The target is the DUF397 domain-containing protein from Microbispora, possibly a single domain of it: MAGRPTFSDATWRRACGGGNCVEVAFQDGRVGVRDGKQGDDSPVLAFTAEEWRAFLQEAKTGAFDPS

The starting antibody Fv, numbered sequentially along each chain, was: VH: EVQLVESGGGLVQPGGSLRLSCAASGFTISDYAIHWVRQAPGKGLEWVGLIYPDDGDAIYDPKFQDRATISADNSKNTAYLQMNSLRAEDTAVYYCARDDFFYLDYWGQGTLVTVSS VL: DIQMTQSPSSLSASVGDRVTITCRASRDIFGILNWYQQKPGKAPKVLIYYADMLEEGVPSRFSGSGSGTDYTLTISSLQPEDFATYYCLQNVNSRATFGQGTKVEIK

Folding the sequences together gives this model.
């Protein structure tokens, strides 16, 4: 399926302990990432499961830590 | 060093209530979701629920929804589990755990609750 | 809701054996599957996160694999300290769920 994921009716999970978090949704074999501050008004970045898994691995190593 | 310490367990009669504490050190509790997980003697791990301490939003397994309350006091860096209407099957060790980006990386040592008449 | 089916529920093994434990999810969990070890009287300890990443300080005889709905924990050569109960956990959405556990006992 080559169509753009919509994430309609998706359940968005917060990636931290508060309301100012990156939010992540998992739907139809795709992963959506959005700005939790904007909620439903946020642009959504869409990734494959494989892209998401690679991102998690790099993030855990500290590769993306701000400093 | 990241540490979680549960307290407040003990012997409770059926129909009673309990309030468990999860004191965190080495990190700011409001930066993470905090989970409560229990384990009855000789049984597996069972998820109770979680809290997002920054805004106080909590999510529960449906079997606990009507009698459990998870809360946090960020000034004390502590999360809480209140359970009411206790029954014998609520006898368990209760753990809290930190959620670090989709996995529970640090767990407390647990506090035992015994519900017995 | 996502159900986790873990097998076997128990097994008996000797030191040096290769041990394989499986977890099946009721739907795709996108590699967000974590493996925990628990010894009697102790809290669970993470071994593997994100399906196949070894937690720091965990011996390399532990490995994880899988994707989609099917995941495996492998102990390549069982050691005396590995006799414990093992759990898988999915944490994809706001509602985490555990497998039923696998007790690994000495033969």
């Amino acid at each position: 399926m080559a169509g753009r994921p919509t994430f309609s009716d998706a359940t968005w999970r917060r990636a931290c302990g508060g309301g100012n978090c990156v939010e992540v949704a998992f739907q139809d074999g795709r992963v959506g990432v959005r700005d939790g501050k904007q909620g439903d008004d946020s642009p959504v970045l869409a990734f494959t499961a494989e892209e998401w898994r690679a991102f998690l691995q790099e993030a855990k190593t500290g590769a993306f830590d701000p400093s | 060093e990241v540490q979680l310490v549960e307290s407040g367990g003990g012997l409770v009669q059926p129909g009673g209530s309990l309030r468990l504490s999860c004191a965190a050190s080495g990190f700011t509790i409001s930066d993470y979701a905090i989970h409560w997980v229990r384990q009855a003697p000789g049984k597996g791990l069972e998820w109770v629920g979680l809290i997002y301490p920054d805004d106080g939003d909590a999510i529960y397994d449906p079997k606990f929804q009507d009698r459990a309350t998870i809360s946090a006091d960020n000034s004390k860096n502590t999360a809480y589990l209140q359970m009411n209407s206790l029954r014998a099957e609520d006898t368990a060790v209760y753990y809290c755990a930190r959620d670090d980006f989709f996995y529970l990386d640090y767990w407390g040592q647990g506090t035992l609750v015994t519900v017995s008449s | 809701d996502i159900q986790m089916t873990q097998s076997p529920s128990s097994l008996s093994a000797s030191v040096g054996d290769r041990v394989t434990i499986t977890c099946r999810a009721s739907r795709d969990i996108f590699g967000i599957l974590n493996w925990y070890q628990q010894k009697p009287g102790k809290a669970p300890k993470v071994l593997i996160y994100y399906a196949d990443m070894l937690e720091e300080g965990v011996p390399s005889r532990f490995s994880g694999s899988g994707s989609g709905t099917d995941y495996t924990l492998t102990i390549s050569s069982l050691q005396p300290e590995d006799f414990a109960t093992y759990y898988c956990l999915q944490n994809v959405n706001s509602r985490a769920t555990f497998g039923q556990g696998t007790k690994v006992e000495i033969k």

All structures and effects on binding described here are computed estimates, and none has been tested experimentally.

The first trial changed D to F at VH position 55 and F to G at VH position 102, and predicted affinity fell sharply. D55, in CDR-H2, had formed a salt bridge with target R14, while F102, in CDR-H3, had rested against target R13, V24, F26 and W52. Phenylalanine cannot pair with a charge, and glycine has no side chain to cover a hydrophobic patch. The mutant could not be placed reliably, so these explanations rest on the old contacts. The starting design remained the parent sequence.

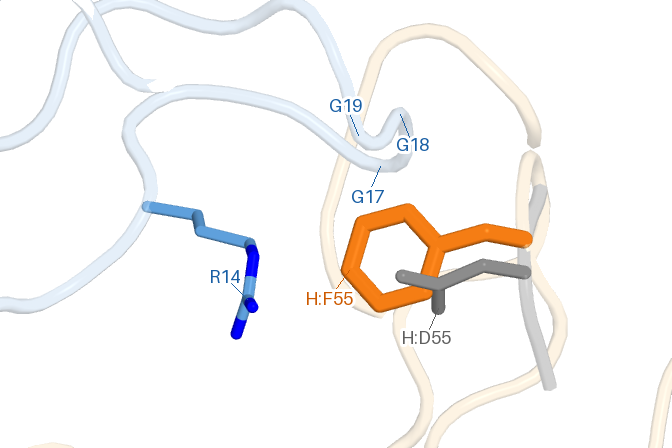
D to F at VH position 55 near target R14 and G17 to G19, with the old side chain gray, the new one orange and target residues blue. Throughout, dashed lines are the polar contacts of just the one model drawn; the description keeps to bonds found in a majority of the models.

Y to N at VH position 52, with F to E at VH position 102, was predicted to destabilize the complex greatly. Y52 had lain against target R14 and G17. Again the model gave no dependable arrangement, but asparagine offers less surface than tyrosine, and glutamate probably suited the greasy patch beside 102 poorly, despite the nearby target R13.

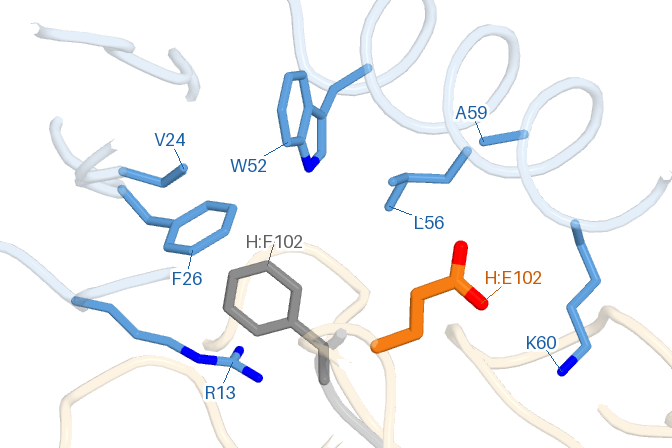
F to E at VH position 102, with target R13, V24, F26 and W52.

With Y to A at VH position 52 and F to V at VL position 30, the modelled interaction got weaker. F30, in CDR-L1, had reached across target F26, G29, V31 and A49. Both mutations replaced a ring with a small side chain and presumably gave up buried surface, although the mutant's position was too uncertain to show this.

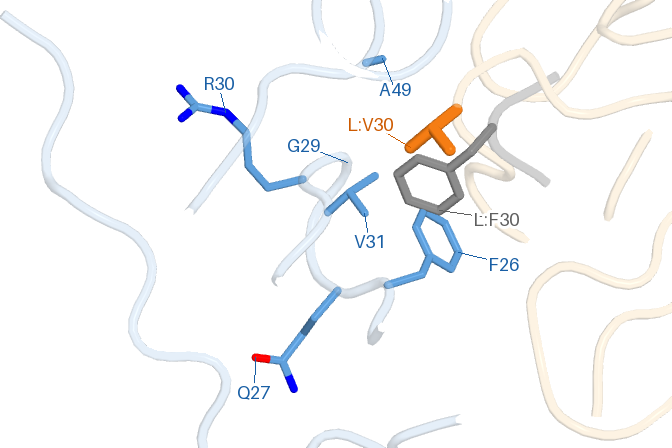
F to V at VL position 30, with target F26, G29, V31 and A49.

The next trial, P to A at VH position 53 and N to D at VL position 93, left predicted affinity about the same. A53 made a backbone hydrogen bond with target G17, which the proline had simply leaned on. D93 kept the asparagine's backbone bond to target R13 without adding a salt bridge. Elsewhere, VH Y103 lost its hydrogen bond to target K60. The parent sequence was retained.

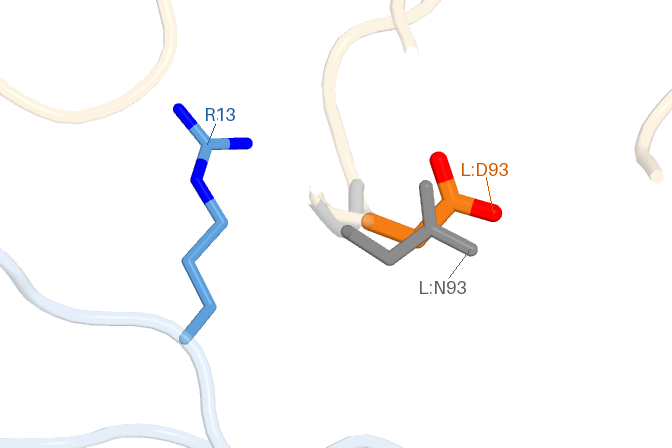
N to D at VL position 93, with target R13.

Changing Y to G at VH position 103 and M to S at VL position 53 made little difference to the modelled interaction. Glycine gave up the tyrosine's packing and hydrogen bond with target K60, and serine only grazed target Q57, where methionine had made fuller contact. VH F101 meanwhile moved from target F55 toward R13 and W52. Either the lost contacts mattered little or this rearrangement compensated, and neither mutation was kept.

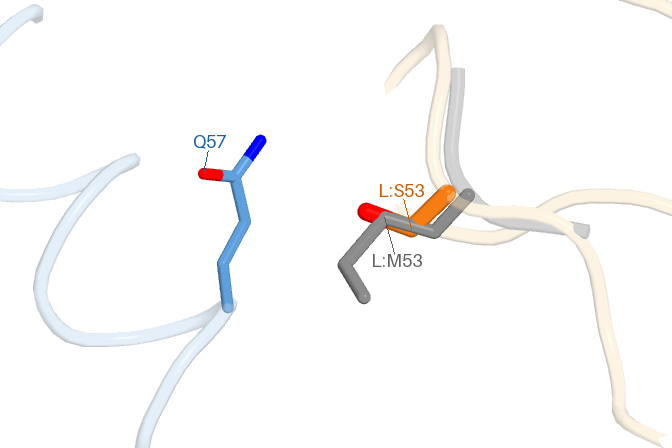
M to S at VL position 53, with target Q57.

G to Y at VL position 31 and S to R at VL position 94 were together predicted to stabilize the complex. Where glycine had hardly reached target R53, tyrosine lay against A49 and R53 of the target helix and hydrogen-bonded to E50. R94, in CDR-L3, extended along target T11 and R13, the latter only brushed by serine. VL F30 and I32 also gained contact with target W52. These additions apparently outweighed the contacts that CDR-H2 lost with target G17, and both mutations entered the parent sequence.

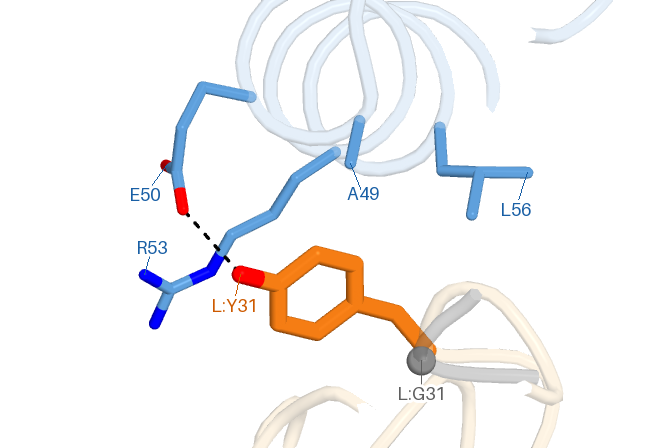
G to Y at VL position 31, with target A49, E50 and R53.

Predicted affinity was lower after Y to I at VH position 52 and D to V at VH position 57. Isoleucine only skimmed target R14, against which the tyrosine had rested. D57 was by now marginal to the interface, and valine made no lasting contact. The ring was therefore the likelier loss, since a flat aromatic face suits the side of an arginine.

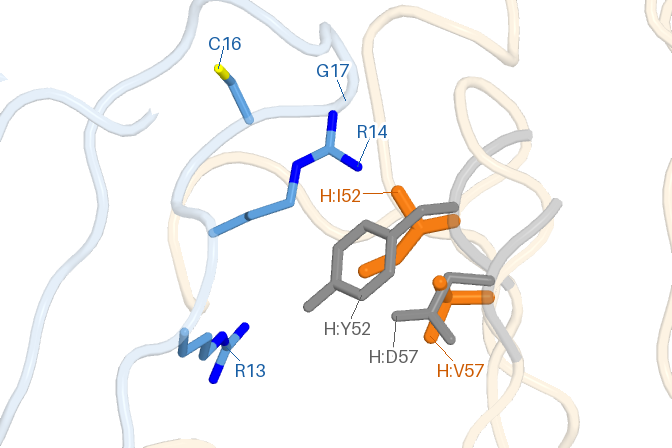
Y to I at VH position 52 and D to V at VH position 57, with target R14 and G17.

The modelled interaction got stronger with D to E at VH position 99 and N to M at VL position 91. Both positions faced target R13, on a strand. E99 preserved the aspartate's salt bridge, while M91 kept the backbone hydrogen bond and gave up the asparagine's side-chain bond. The contacts alone do not explain the gain, though glutamate's longer reach may have eased the charge pairing. Both mutations were carried forward.

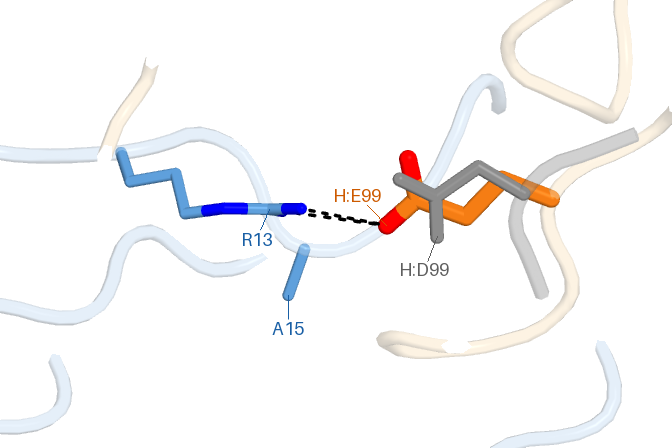
D to E at VH position 99, with target R13 and A15.

S to H at VH position 30, combined with Y to M at VL position 50, gave much lower predicted affinity. Histidine, like serine, stayed at the fringe of target G17 and G18. Methionine still met target L56, as the CDR-L2 tyrosine had, but VH F101 lost target F55, and VL F30 and I32 lost target W52. The tyrosine may have helped hold its neighbours against the helix.

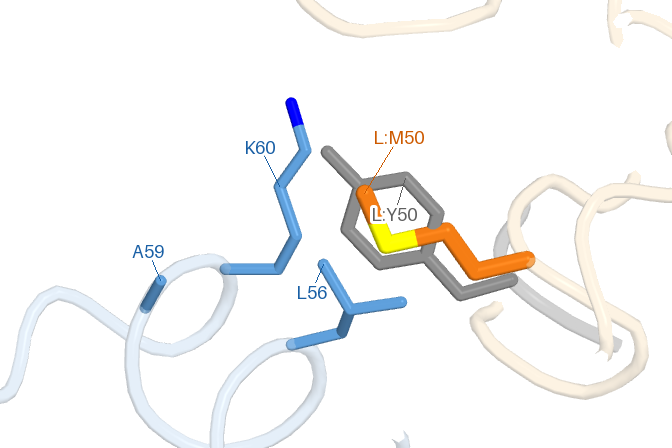
Y to M at VL position 50, with target L56, A59 and K60.

Reverting E to D at VH position 99 while changing F to L at VH position 102 was predicted to destabilize the complex severely. The salt bridge from 99 to target R13 survived. Leucine, however, contacted only R13, whereas phenylalanine had also covered target A15, V24 and W52. VH F101 shifted toward the vacated surface and left target F55. Hydrophobic character alone seemed insufficient at 102.

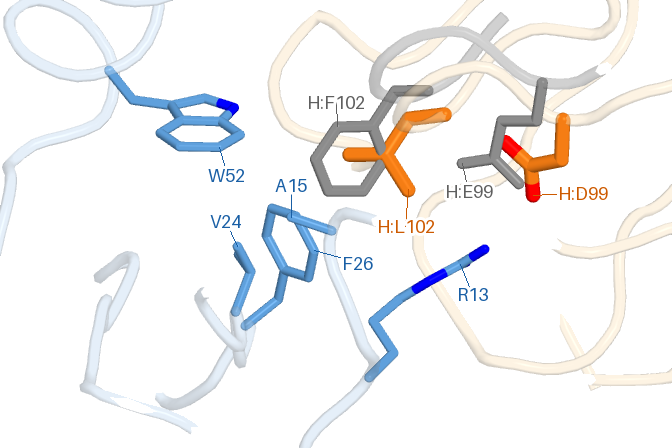
F to L at VH position 102 and E to D at VH position 99, with target R13, A15, V24 and W52.

F to L at VH position 102 was next paired with Y to G at VL position 31, and the modelled interaction got far weaker. Leucine reached target R13 and F26 but again missed A15, V24 and W52. Glycine surrendered the tyrosine's packing on the helix and its bond to target E50. CDR-H2 recovered contacts with target G17, evidently too little to offset the loss of both rings.

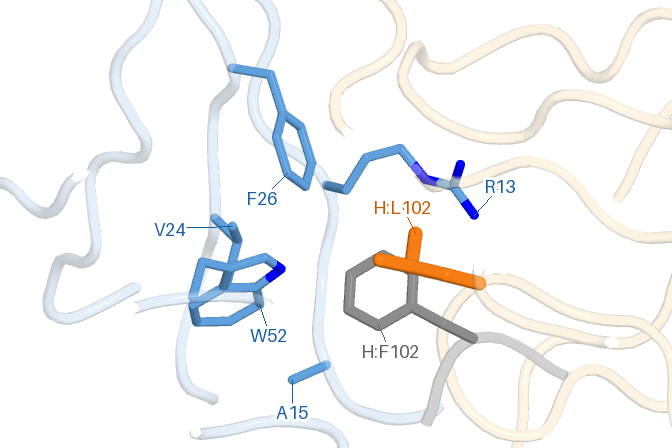
F to L at VH position 102, with target R13, A15, V24, F26 and W52.

A trial of S to R at VH position 30 and Y to R at VL position 50 lowered predicted affinity. Position 30 remained peripheral, and R50 still touched target L56, so the contacts offer no clear cause. As with methionine, a flexible chain may have been a poor substitute for the ring at 50, and arginine also brought positive charge near target K60.

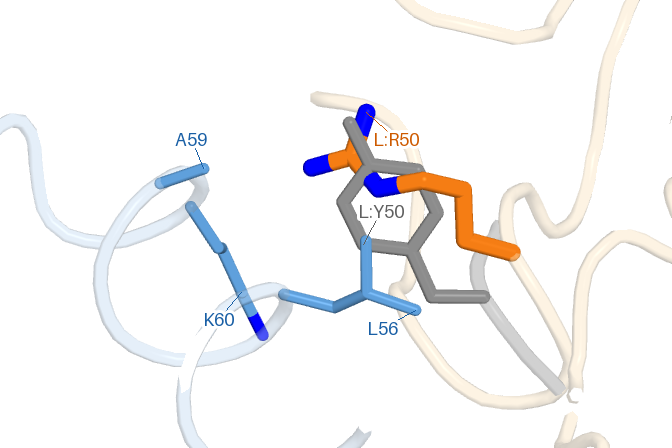
Y to R at VL position 50, with target L56, A59 and K60.

After D to G at VL position 52 and N to I at VL position 93, predicted affinity was essentially unchanged. Glycine lost the salt bridge to target R53, and isoleucine lost the backbone hydrogen bond to target R13. Such polar contacts may earn little, because their partners can interact with water instead. The parent sequence stayed as it was.

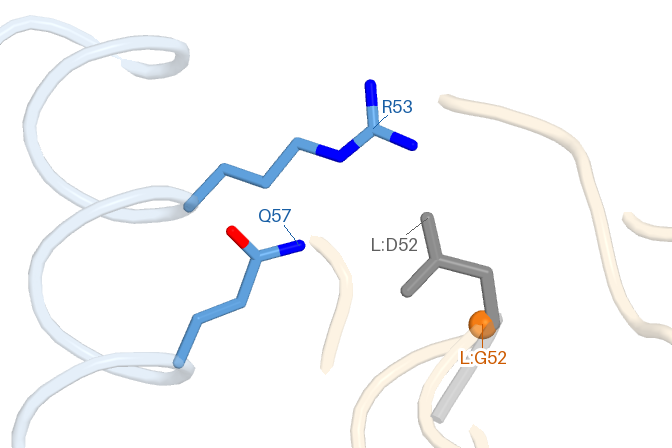
D to G at VL position 52, with target R53 and Q57.

The pairing of F to R at VH position 102 with Y to F at VL position 31 weakened the modelled interaction greatly. R102 placed a positive charge beside target R13 and abandoned A15, V24 and W52. F31 kept the packing against target A49 and R53 but had no hydroxyl for E50. Given the other substitutions at 102, the arginine probably did most of the harm, though the two effects were not separated.

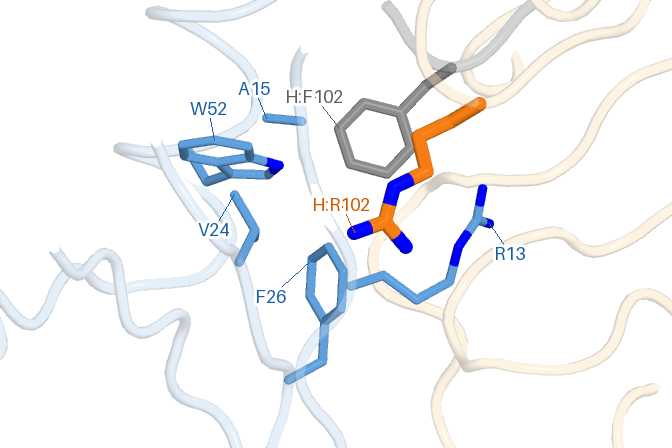
F to R at VH position 102, with target R13, A15, V24 and W52.

F to I at VH position 101 and Y to F at VL position 49 were predicted to destabilize the complex. F101 had spanned target A15, F55 and A59, bridging strand and helix, whereas isoleucine scarcely reached A15. VH F102 also lost contact with A15. Framework position 49 still lay against target K60 without its hydroxyl, which points to the shorter side chain at 101 as the likelier cause.

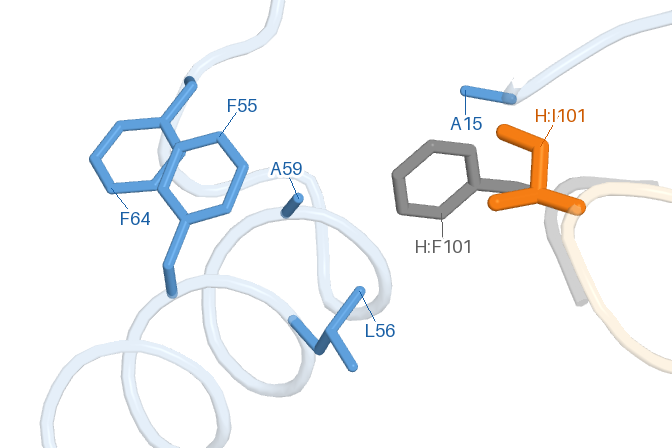
F to I at VH position 101, with target A15, F55, L56 and A59.

The modelled interaction held about level with S to E at VH position 30 and D to E at VH position 54. E30 was as peripheral as the serine. E54 maintained the salt bridge that D54 by then made with target R14, and added contact with G19 in the target loop. Either acid appeared to serve, and neither mutation was adopted.

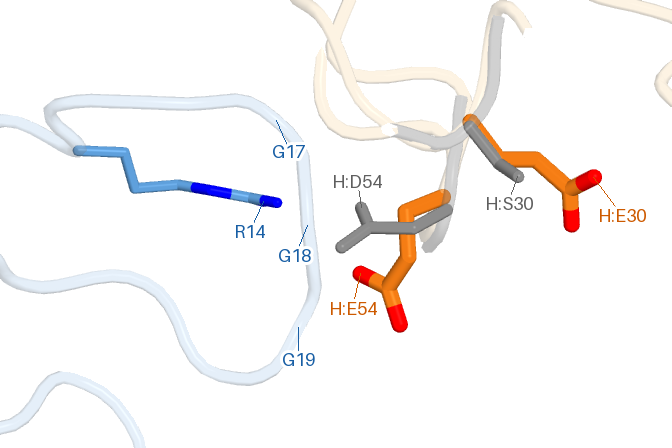
D to E at VH position 54 and S to E at VH position 30, with target R14 and G17 to G19.

Predicted affinity dropped with Y to T at VL position 31 and Y to E at VL position 49. Threonine touched and hydrogen-bonded to target R53 but lost A49 and E50. Glutamate replaced the ring's packing against target K60 with a salt bridge. The new polar contacts apparently did not repay the aromatic surface given up.

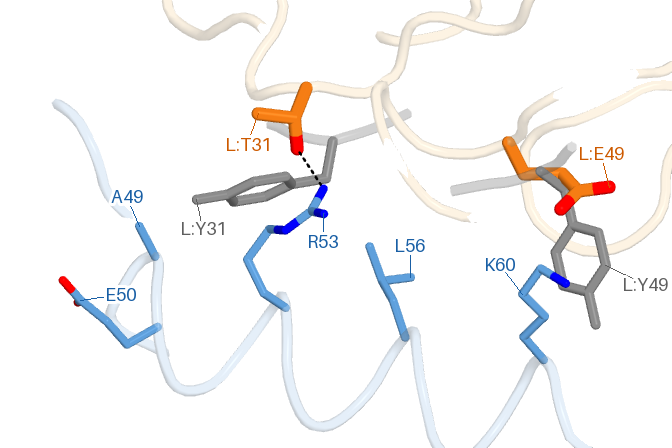
Y to T at VL position 31 and Y to E at VL position 49, with target A49, E50, R53 and K60.

Y to I at VH position 103, together with A to D at VL position 96, raised predicted affinity. Neither old residue had a persistent target contact in the parent sequence. Isoleucine now lay against target K60, whose long side chain offers nonpolar surface, and D96 formed a salt bridge with target R13. VH D31 also moved its backbone bond from target G17 to G19. Either mutation could have supplied the gain, and both were kept.

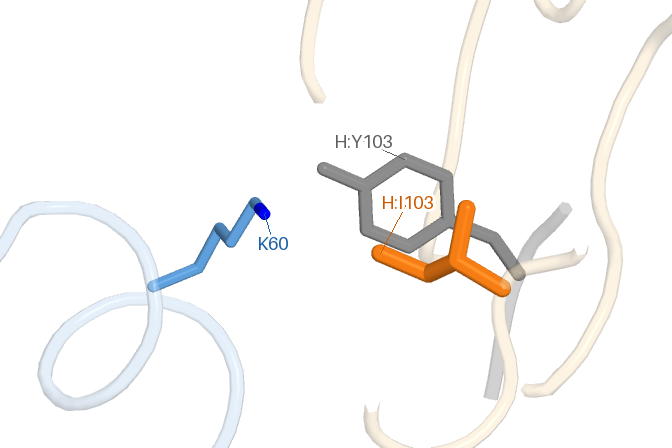
Y to I at VH position 103, with target K60.

This was the best design, with a confidently modelled interface and much higher predicted affinity than the start. It carried E99 and I103 in VH, and Y31, M91, R94 and D96 in VL: VH: EVQLVESGGGLVQPGGSLRLSCAASGFTISDYAIHWVRQAPGKGLEWVGLIYPDDGDAIYDPKFQDRATISADNSKNTAYLQMNSLRAEDTAVYYCAREDFFILDYWGQGTLVTVSS VL: DIQMTQSPSSLSASVGDRVTITCRASRDIFYILNWYQQKPGKAPKVLIYYADMLEEGVPSRFSGSGSGTDYTLTISSLQPEDFATYYCLQMVNRRDTFGQGTKVEIK

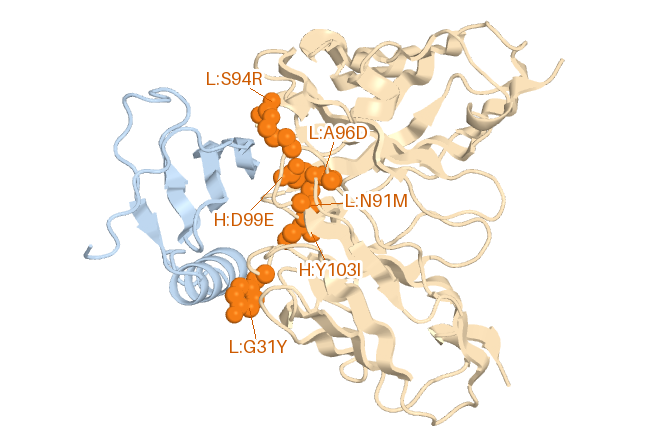
The final complex, with the target pale blue, the binder pale orange and side chains that differ from the start as orange spheres.

For this target, the predictions favor aromatic rings over the hydrophobic surface between its strands and helix, although mutations came in pairs and individual roles are inferred. The clearest preference was for F at VH 102, against target A15, V24 and W52, with VH F101 reaching F55 and L56. VL F30 covered target F26 and V31, while VL Y31 and Y50 lined the helix and VH Y52 lay against target R14.

Around these rings, the predictions favor acids facing the target's arginines: VH E99 and VL D96 for R13, and VH 54 and 55 for R14. The favored design also set long side chains at VL 91 and 94 near the target's T11 to R13, and nonpolar surface at VH 103 and VL 49 against K60. VH 53 and VL 52, 53 and 93 appeared more tolerant. The models argue against shrinking the central rings, putting either charge at VH 102, or trading aromatic packing for a salt bridge.